The target is the Antitoxin SocA-like Panacea domain-containing protein from Kocuria sp. SM24M-10.

Target sequence: MATAHDVAAYILAGNGPMTAMKLQKLCYYSQAFSLAWFNEPVFNNRIEAWTNGPVVRDLWLSHKGQFNVSEISEGKPEALSNRERGIIDAVLEAMGGLTGKQLSDRTHSEGPWAKNYDGDDAFPNGEITHEELAHYYRQVANA

Starting minibinder: MRRTEEEEYEREIRRYALQILLFLARQNFEISRRNGDSADIREIFSIIRRIFRLPDDVPDEEARYYLRKLRRL

Computed backbone of the complex, before any changes:
Amino acid sequence: MATAHDVAAYILAGNGPMTAMKLQKLCYYSQAFSLAWFNEPVFNNRIEAWTNGPVVRDLWLSHKGQFNVSEISEGKPEALSNRERGIIDAVLEAMGGLTGKQLSDRTHSEGPWAKNYDGDDAFPNGEITHEELAHYYRQVANA
Amino acid sequence: MRRTEEEEYEREIRRYALQILLFLARQNFEISRRNGDSADIREIFSIIRRIFRLPDDVPDEEARYYLRKLRRL
């Protein structure tokens, strides 16, 4: 099983440095669409609903305090399967031109974040589950 | 990866990317429809141009034809 760090490292290797917010959202959407298309997660890392959208908490611990991220040294792109790389490549093709803010704003209008965001004072922050991701983003497969 | 395998991979990636772009376009179209007119219309037409591989100078009137097709998908 790959991890969110492997996905992040793959994204950075192919696209260069980006804001932490953008990196997080691209990882999020990679997971969401994997579940939507194949009912299989890319990673098992917990996703939480934060103020600026979904966050992979373990990945955040690797980059917290950084506005721009150039590498995630824990990540091993080679741990990704061909299908998983294909999913990430599709996300990058469709969404890679959007800013982190644009991606974050879109997540605020989407059920998984909206359902699980309990305000900034929540502890622990609400979890966005595999089942919620698969259910909501399945509409992408109906296109 | 051989040339034919690269072409098949790129075609498959493009197919999935088009599904994501269609999802994004539907979201933008819903918001724009509720608000009447907005700057979101230009974003929608930009996305449509990418999905249907239209030249950048295609008039918005022609892009509206493709928007109608997206809504029915």

All structures and binding changes described here are computed, not measured.

What does L24V/L73M do to the starting binder, the first template?

Result: Predicted binding is reduced. On the binder's first helix, L24 lies against target M95 and R106, while the shorter valine reaches only R106. Binder Q27 also loses its hydrogen bond to R106. Position 73 has no lasting target contact, so valine's shorter reach is the likelier cause.

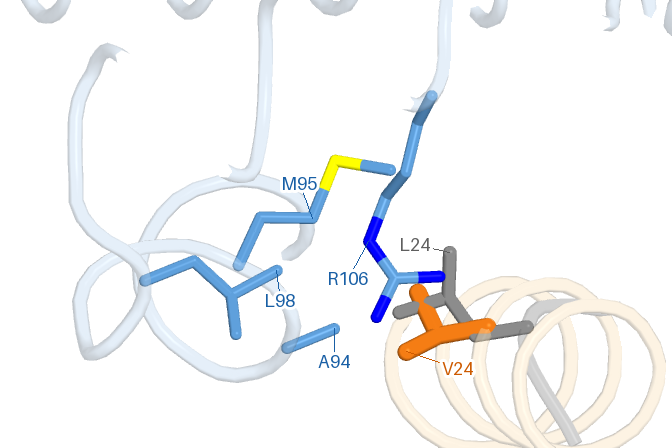
L24V beside target A94, M95, L98 and R106, with the old side chain gray, the new one orange and target residues blue. In every panel, a dashed line is a polar contact in that particular model; the text goes by what most predictions agree on, which may be fewer bonds.

How does A17G/N28L, both on the first helix, fare?

Result: Predicted binding is greatly reduced, and the mutant cannot be placed reliably. In the template, A17 rests on target A90 and E93, and N28 hydrogen-bonds to target R106. Glycine removes a methyl group and tends to loosen helices, while leucine's side chain cannot hydrogen-bond. Either could contribute.

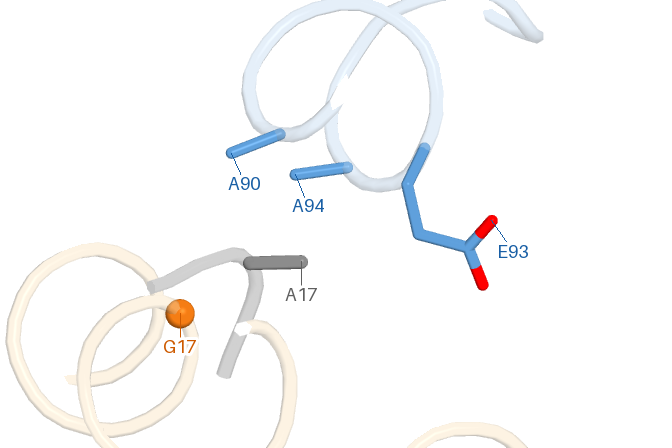
A17G near target A90, E93 and A94, overlaid on the template's pose.

What about A17M/I20R, a helical turn apart?

Result: This pair is predicted to destabilize the complex severely. No dependable binding mode emerges. The template's I20 sits among target F33, W37, A90, V91, A94 and M95, a nonpolar pocket where arginine's charge would be costly to bury. Methionine may also crowd the space at 17.

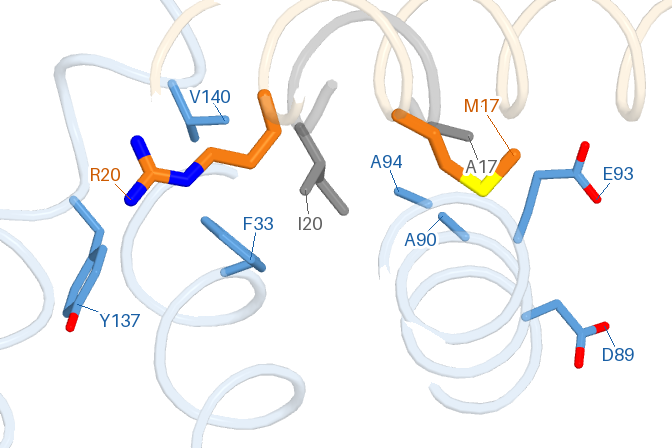
I20R/A17M near target F33, A90, E93 and A94, overlaid on the template's pose.

How does A17L/L22M compare with the template?

Result: It is a much poorer predicted binder. L17 meets target E93 and A94 instead of A90 and E93, and M22 gives up the contact with target A143. Binder R50 loses its hydrogen bond to the backbone of E93. The larger residue at 17 may keep the helix from seating closely.

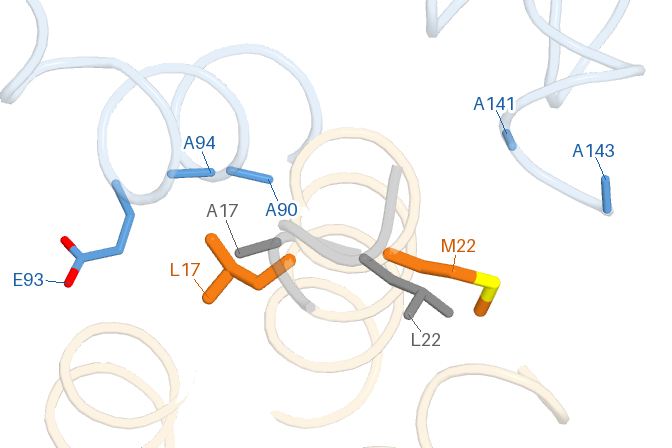
A17L/L22M with target A90, E93, A94 and A143.

What follows from Y9M/L24F, toward opposite ends of the first helix?

Result: Predicted binding is reduced. Y9 lies on target G86 and hydrogen-bonds to D89, and methionine keeps neither interaction. F24 retains target M95 and R106 and adds Y29, so the loss at 9 is a plausible cause, though the rigid ring at 24 may share responsibility.

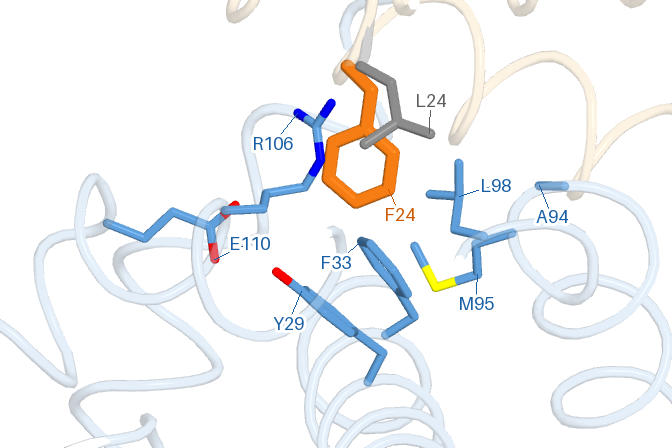
L24F among target Y29, M95 and R106.

What is the effect of L21Y/F23M/L24M, in the same helix?

Result: Predicted binding is essentially unchanged, and the template stays. Y21 keeps target A94 and adds a hydrogen bond to the backbone of E93. M23 trades target Y136 and Q139 for F33 and V140, and M24 adds A94. Losses elsewhere, including the hydrogen bond from binder R50, may offset these gains.

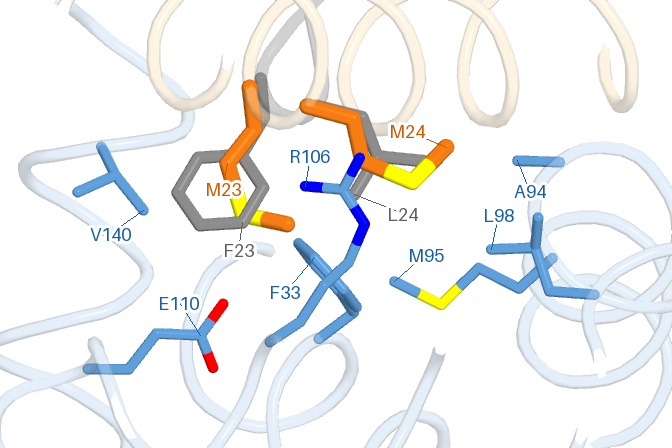
F23M/L24M with target F33, A94, M95, R106 and V140.

How does Y9E/I20F/R50Y, spanning the first and second helices, perform?

Result: Predicted binding falls sharply, and the binder's placement becomes uncertain. Glutamate at 9 would face the like charge of target D89, phenylalanine may overfill the pocket around I20, and tyrosine replaces the arginine bonded to target E93. Their effects cannot be separated.

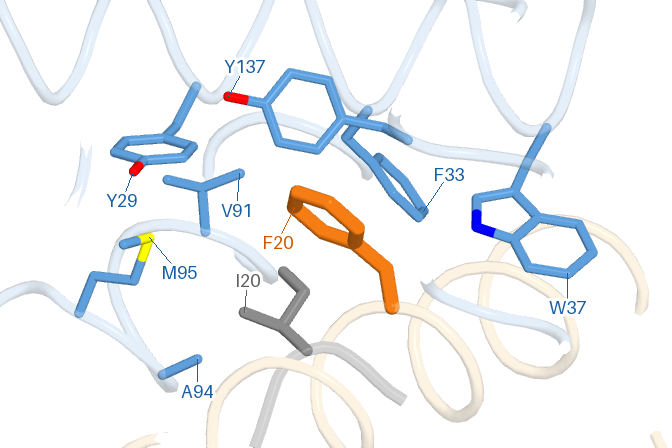
I20F among target F33, W37, V91, A94 and M95.

What happens with Q19Y/F23M and the loop mutation L54V, made together?

Result: The mutant is a far poorer predicted binder. It has no trustworthy docked position. Q19 hydrogen-bonds to target W37 and touches V140, where a bulky tyrosine may not fit. F23M was tolerated in an earlier combination and L54 has no stable target contact, so suspicion leans toward Q19Y.

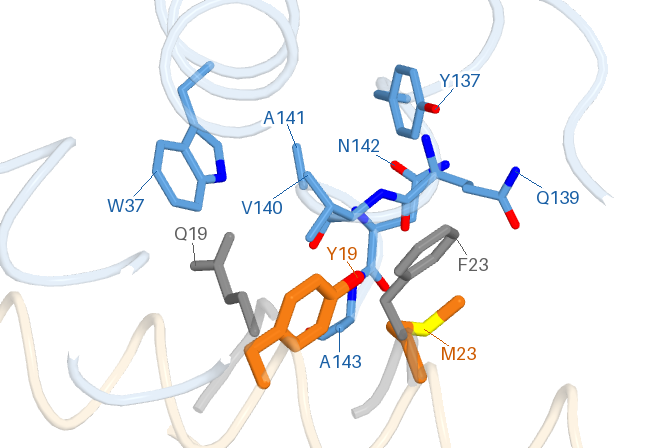
F23M/Q19Y near target W37, Y137 and V140, overlaid on the template's pose.

What does F23S/Q27H, late in the first helix, bring?

Result: It is predicted to destabilize the complex strongly. The binder docks differently, with S23 against target A90 and E93, away from the Y136, Y137 and Q139 that F23 covered. H27 lacks glutamine's hydrogen bonds to target R106 and E110. Together, the original residues probably hold this end in place.

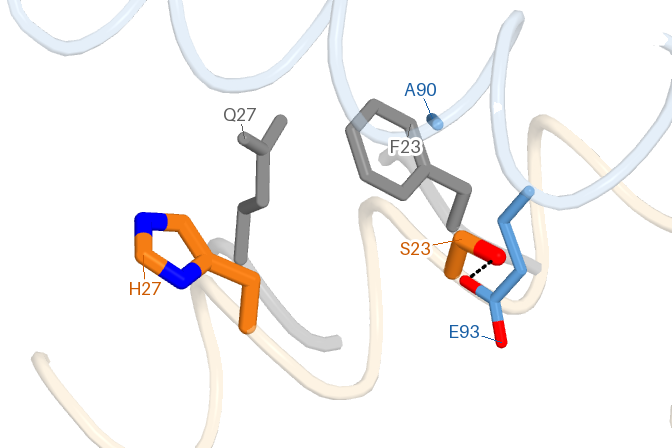
F23S/Q27H with target A90 and E93, the template overlaid on the mutant's pose.

How does I13V/N28W/R50T, again across both helices, fare?

Result: Predicted binding is improved, and this mutant becomes the template. V13 keeps isoleucine's contacts with target G86, D89 and A90. W28 and T50 only graze target R106 and E93, giving up hydrogen bonds. However, binder Y9 gains one to the backbone of target R85, Q27 gains one to target Y136, and binder E43 settles against target L98. The binder may seat better overall, but no single mutation can be credited.

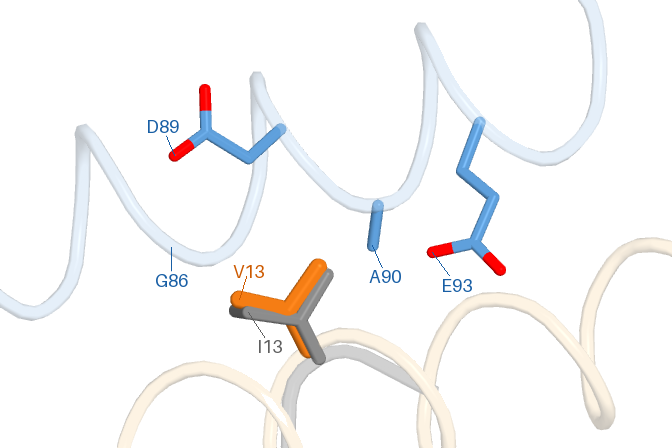
I13V against target G86, D89, A90 and E93.

What comes of I20M/D40W, one in the first helix and one in the following loop?

Result: Predicted binding is greatly reduced. The complex has no reliable arrangement. Methionine is nonpolar but may fill the pocket less snugly than branched I20. Tryptophan also adds considerable bulk where D40 just brushes target Q102.

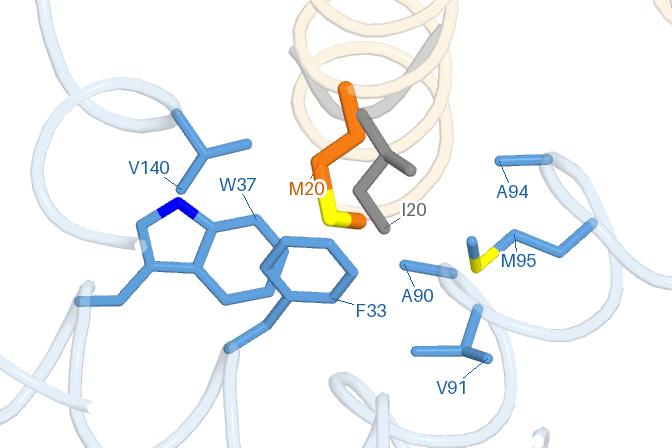
I20M among target F33, W37, V91 and M95, overlaid on the template's pose.

How does R26M/E43K/R53Y, which replaces charged residues throughout, compare?

Result: It is a much poorer predicted binder. On the second helix, E43 lies against target L98 and forms a salt bridge with R106. Lysine loses both and carries the same charge as R106. R26 and R53 have little or no target contact, making the charge reversal the likeliest cause.

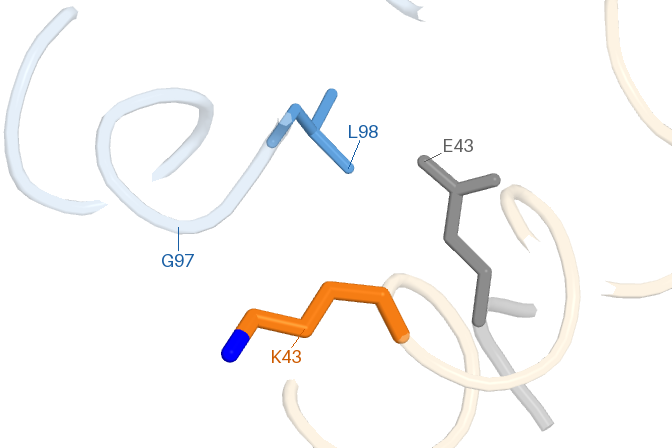
E43K with target G97 and L98, the template overlaid on the mutant's pose.

What does Y16G/Q19R/L24M do in the first helix?

Result: Predicted binding stays about level, and the template is kept. G16 gives up most of tyrosine's contact with target W37. R19 leans on W37 and moves its hydrogen bond from there to target N142, while M24 additionally reaches target A94 and L98. These gains may compensate for the missing ring.

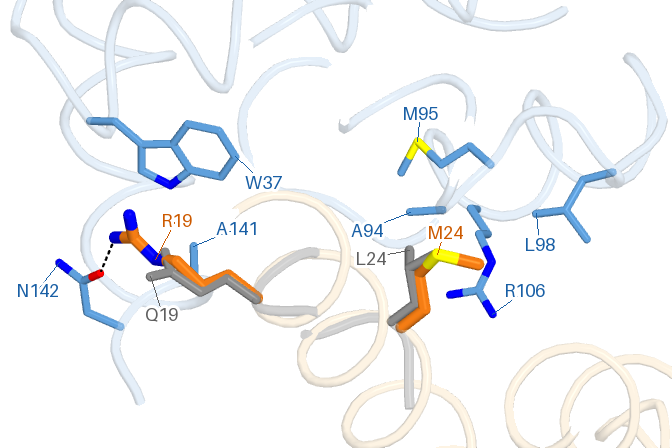
L24M/Q19R with target W37, A94, M95, L98, R106 and N142.

What about R14K/L24K, which puts lysines in that helix?

Result: The pair is predicted to destabilize the complex greatly, leaving no credible docking. K24 would bring a positive charge against nonpolar target M95 and positive R106. Lysine at 14 keeps the charge but may not reproduce arginine's salt bridge with target E93.

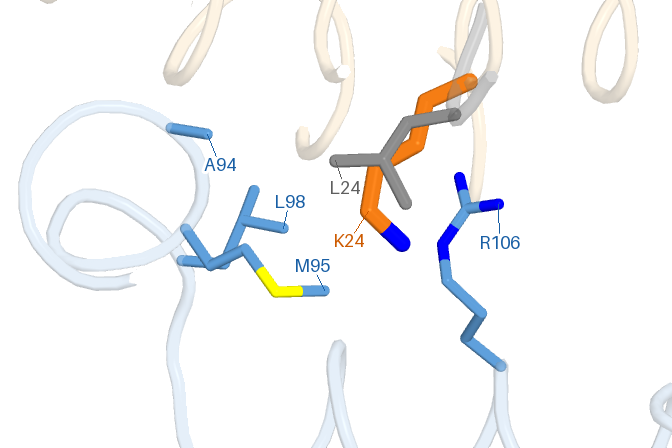
L24K near target A94, M95, L98 and R106, overlaid on the template's pose.

How does Y16V/S46D, one mutation per helix, turn out?

Result: Predicted binding drops steeply, and the binder's position is unresolved. Valine removes the ring lying on target W37, yet glycine was tolerated there in another combination. Valine's branched shape may matter, or aspartate may be ill suited where S46 skims target G97 and L98.

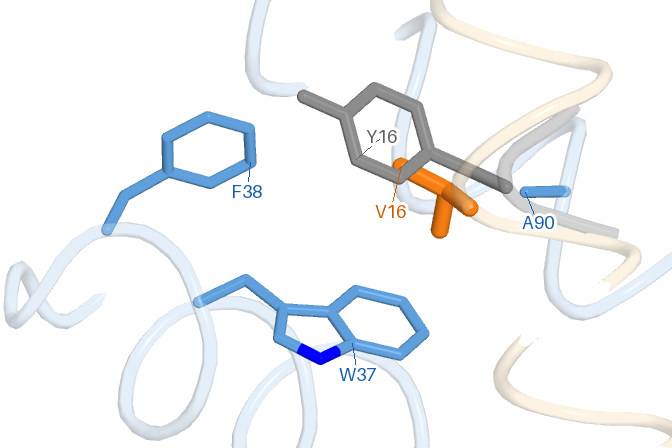
Y16V beside target W37, F38 and A90.

What results from R14S/F23M with A39E in the connecting loop?

Result: Predicted binding is greatly reduced. S14 loses the salt bridge to target E93. M23 keeps target F33 and V140 but leaves Y137 and Q139, and position 39 stays clear of the target. Since F23M can be tolerated, the missing salt bridge is the leading suspect.

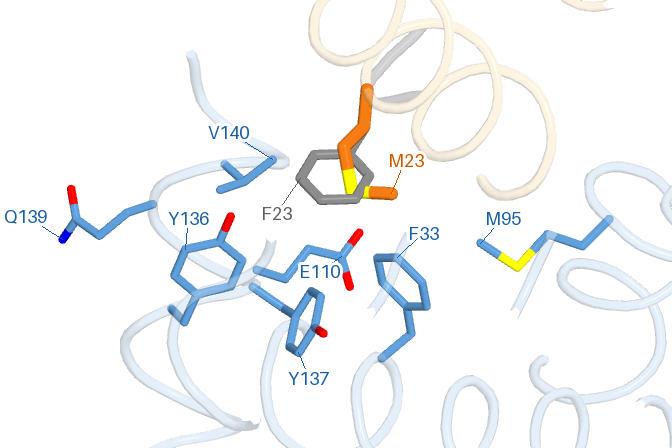
F23M among target F33, Y137, Q139 and V140.

How does R14K/F23Y/L24N, all on the first helix, perform?

Result: This is a far poorer predicted binder, without a convincing bound structure. Asparagine puts a polar amide against target M95, tyrosine adds a hydroxyl to a largely nonpolar contact, and lysine again replaces the arginine paired with target E93. Any of these could be costly.

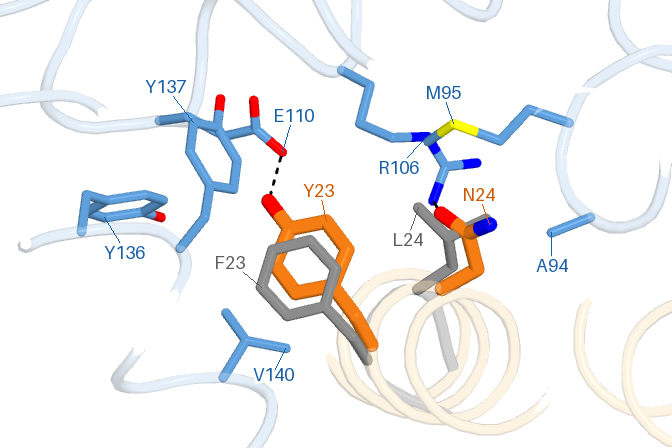
F23Y/L24N near target M95, R106, Y137 and V140.

What does F23M/L24M do to the current template?

Result: Predicted binding is improved, and this mutant is the new template. M23 retains target F33 and V140, and M24 adds target A94 to M95 and R106. Binder R26 gains a hydrogen bond to the backbone of V140, although Q27 loses its bond to target Y136. Flexible methionines may mold better to this surface. Both appeared in an earlier neutral mutant, so the benefit seems to depend on the surrounding sequence.

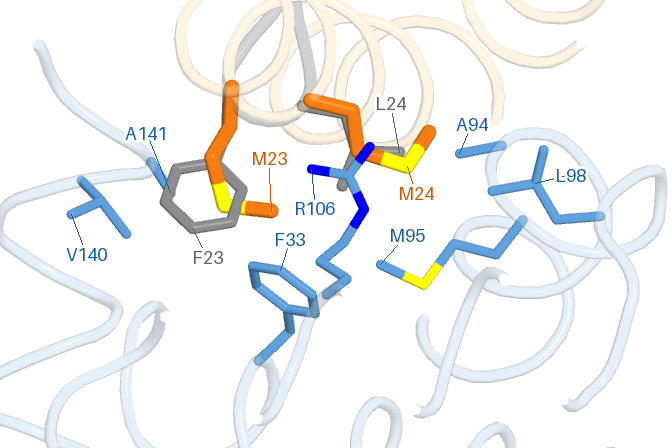
F23M/L24M with target F33, A94, M95, R106 and V140.

What does Q19R/L21Y, just before those methionines, change?

Result: Predicted binding is reduced. R19 touches target W37 but lacks glutamine's hydrogen bond to it. Y21 keeps target A94 and bonds to the backbone of E93, while binder D40 loses its hydrogen bond to target Q102. Each mutation appeared earlier in a neutral combination, and the contacts do not fully explain the decline.

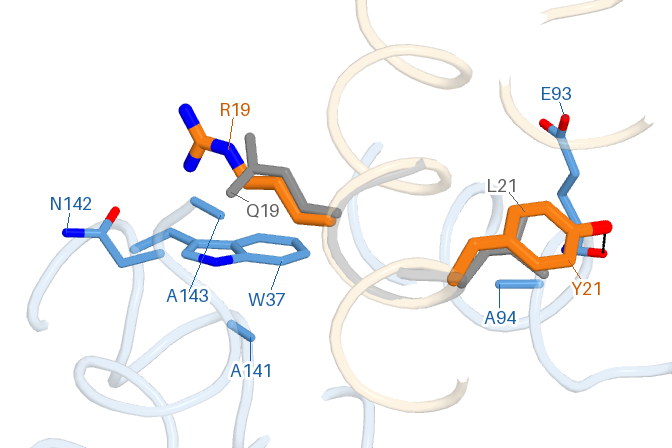
Q19R/L21Y with target W37, E93 and A94.

The best design carries I13V/F23M/L24M/N28W/R50T. It is a far better predicted binder than the start, and its interface is modelled with confidence.

Final sequence: MRRTEEEEYEREVRRYALQILLMMARQWFEISRRNGDSADIREIFSIIRTIFRLPDDVPDEEARYYLRKLRRL

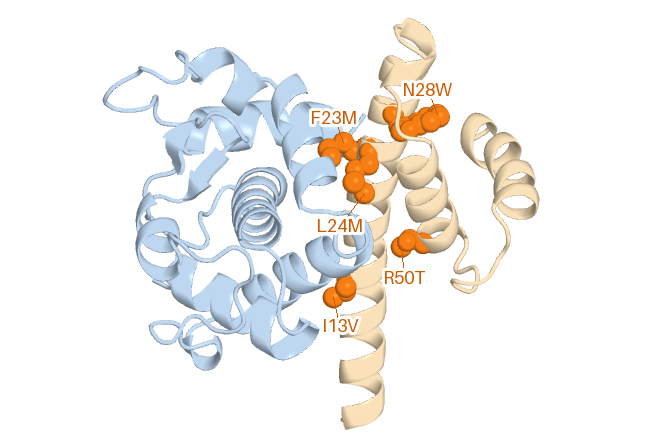
The final complex, with the target pale blue, the binder pale orange and side chains that differ from the start as orange spheres.

The predictions favor a first helix with a closely fitted nonpolar face, though most preferences are inferred from combined mutations. Binder I20 fills the pocket of target F33, W37, V91, A94 and M95. Compact V13 and A17 lie against target A90, Y16 covers target W37 and F38, and L21 meets target A94. Flexible, nonpolar M23 and M24 span target F33, V140, A94, M95 and R106.

Around this core, the predictions favor matched polar partners: binder Y9 with target D89, R14 with target E93, Q19 with target W37, R26 with the backbone of target V140, and Q27 with target R106 and E110. Beyond the first helix, acidic binder D40 and E43 pair with target Q102 and R106.

They argue against replacing A17, I20 or R14, placing short or polar side chains at binder positions 23 and 24, and bringing positive charge toward target R106 from binder position 24 or 43.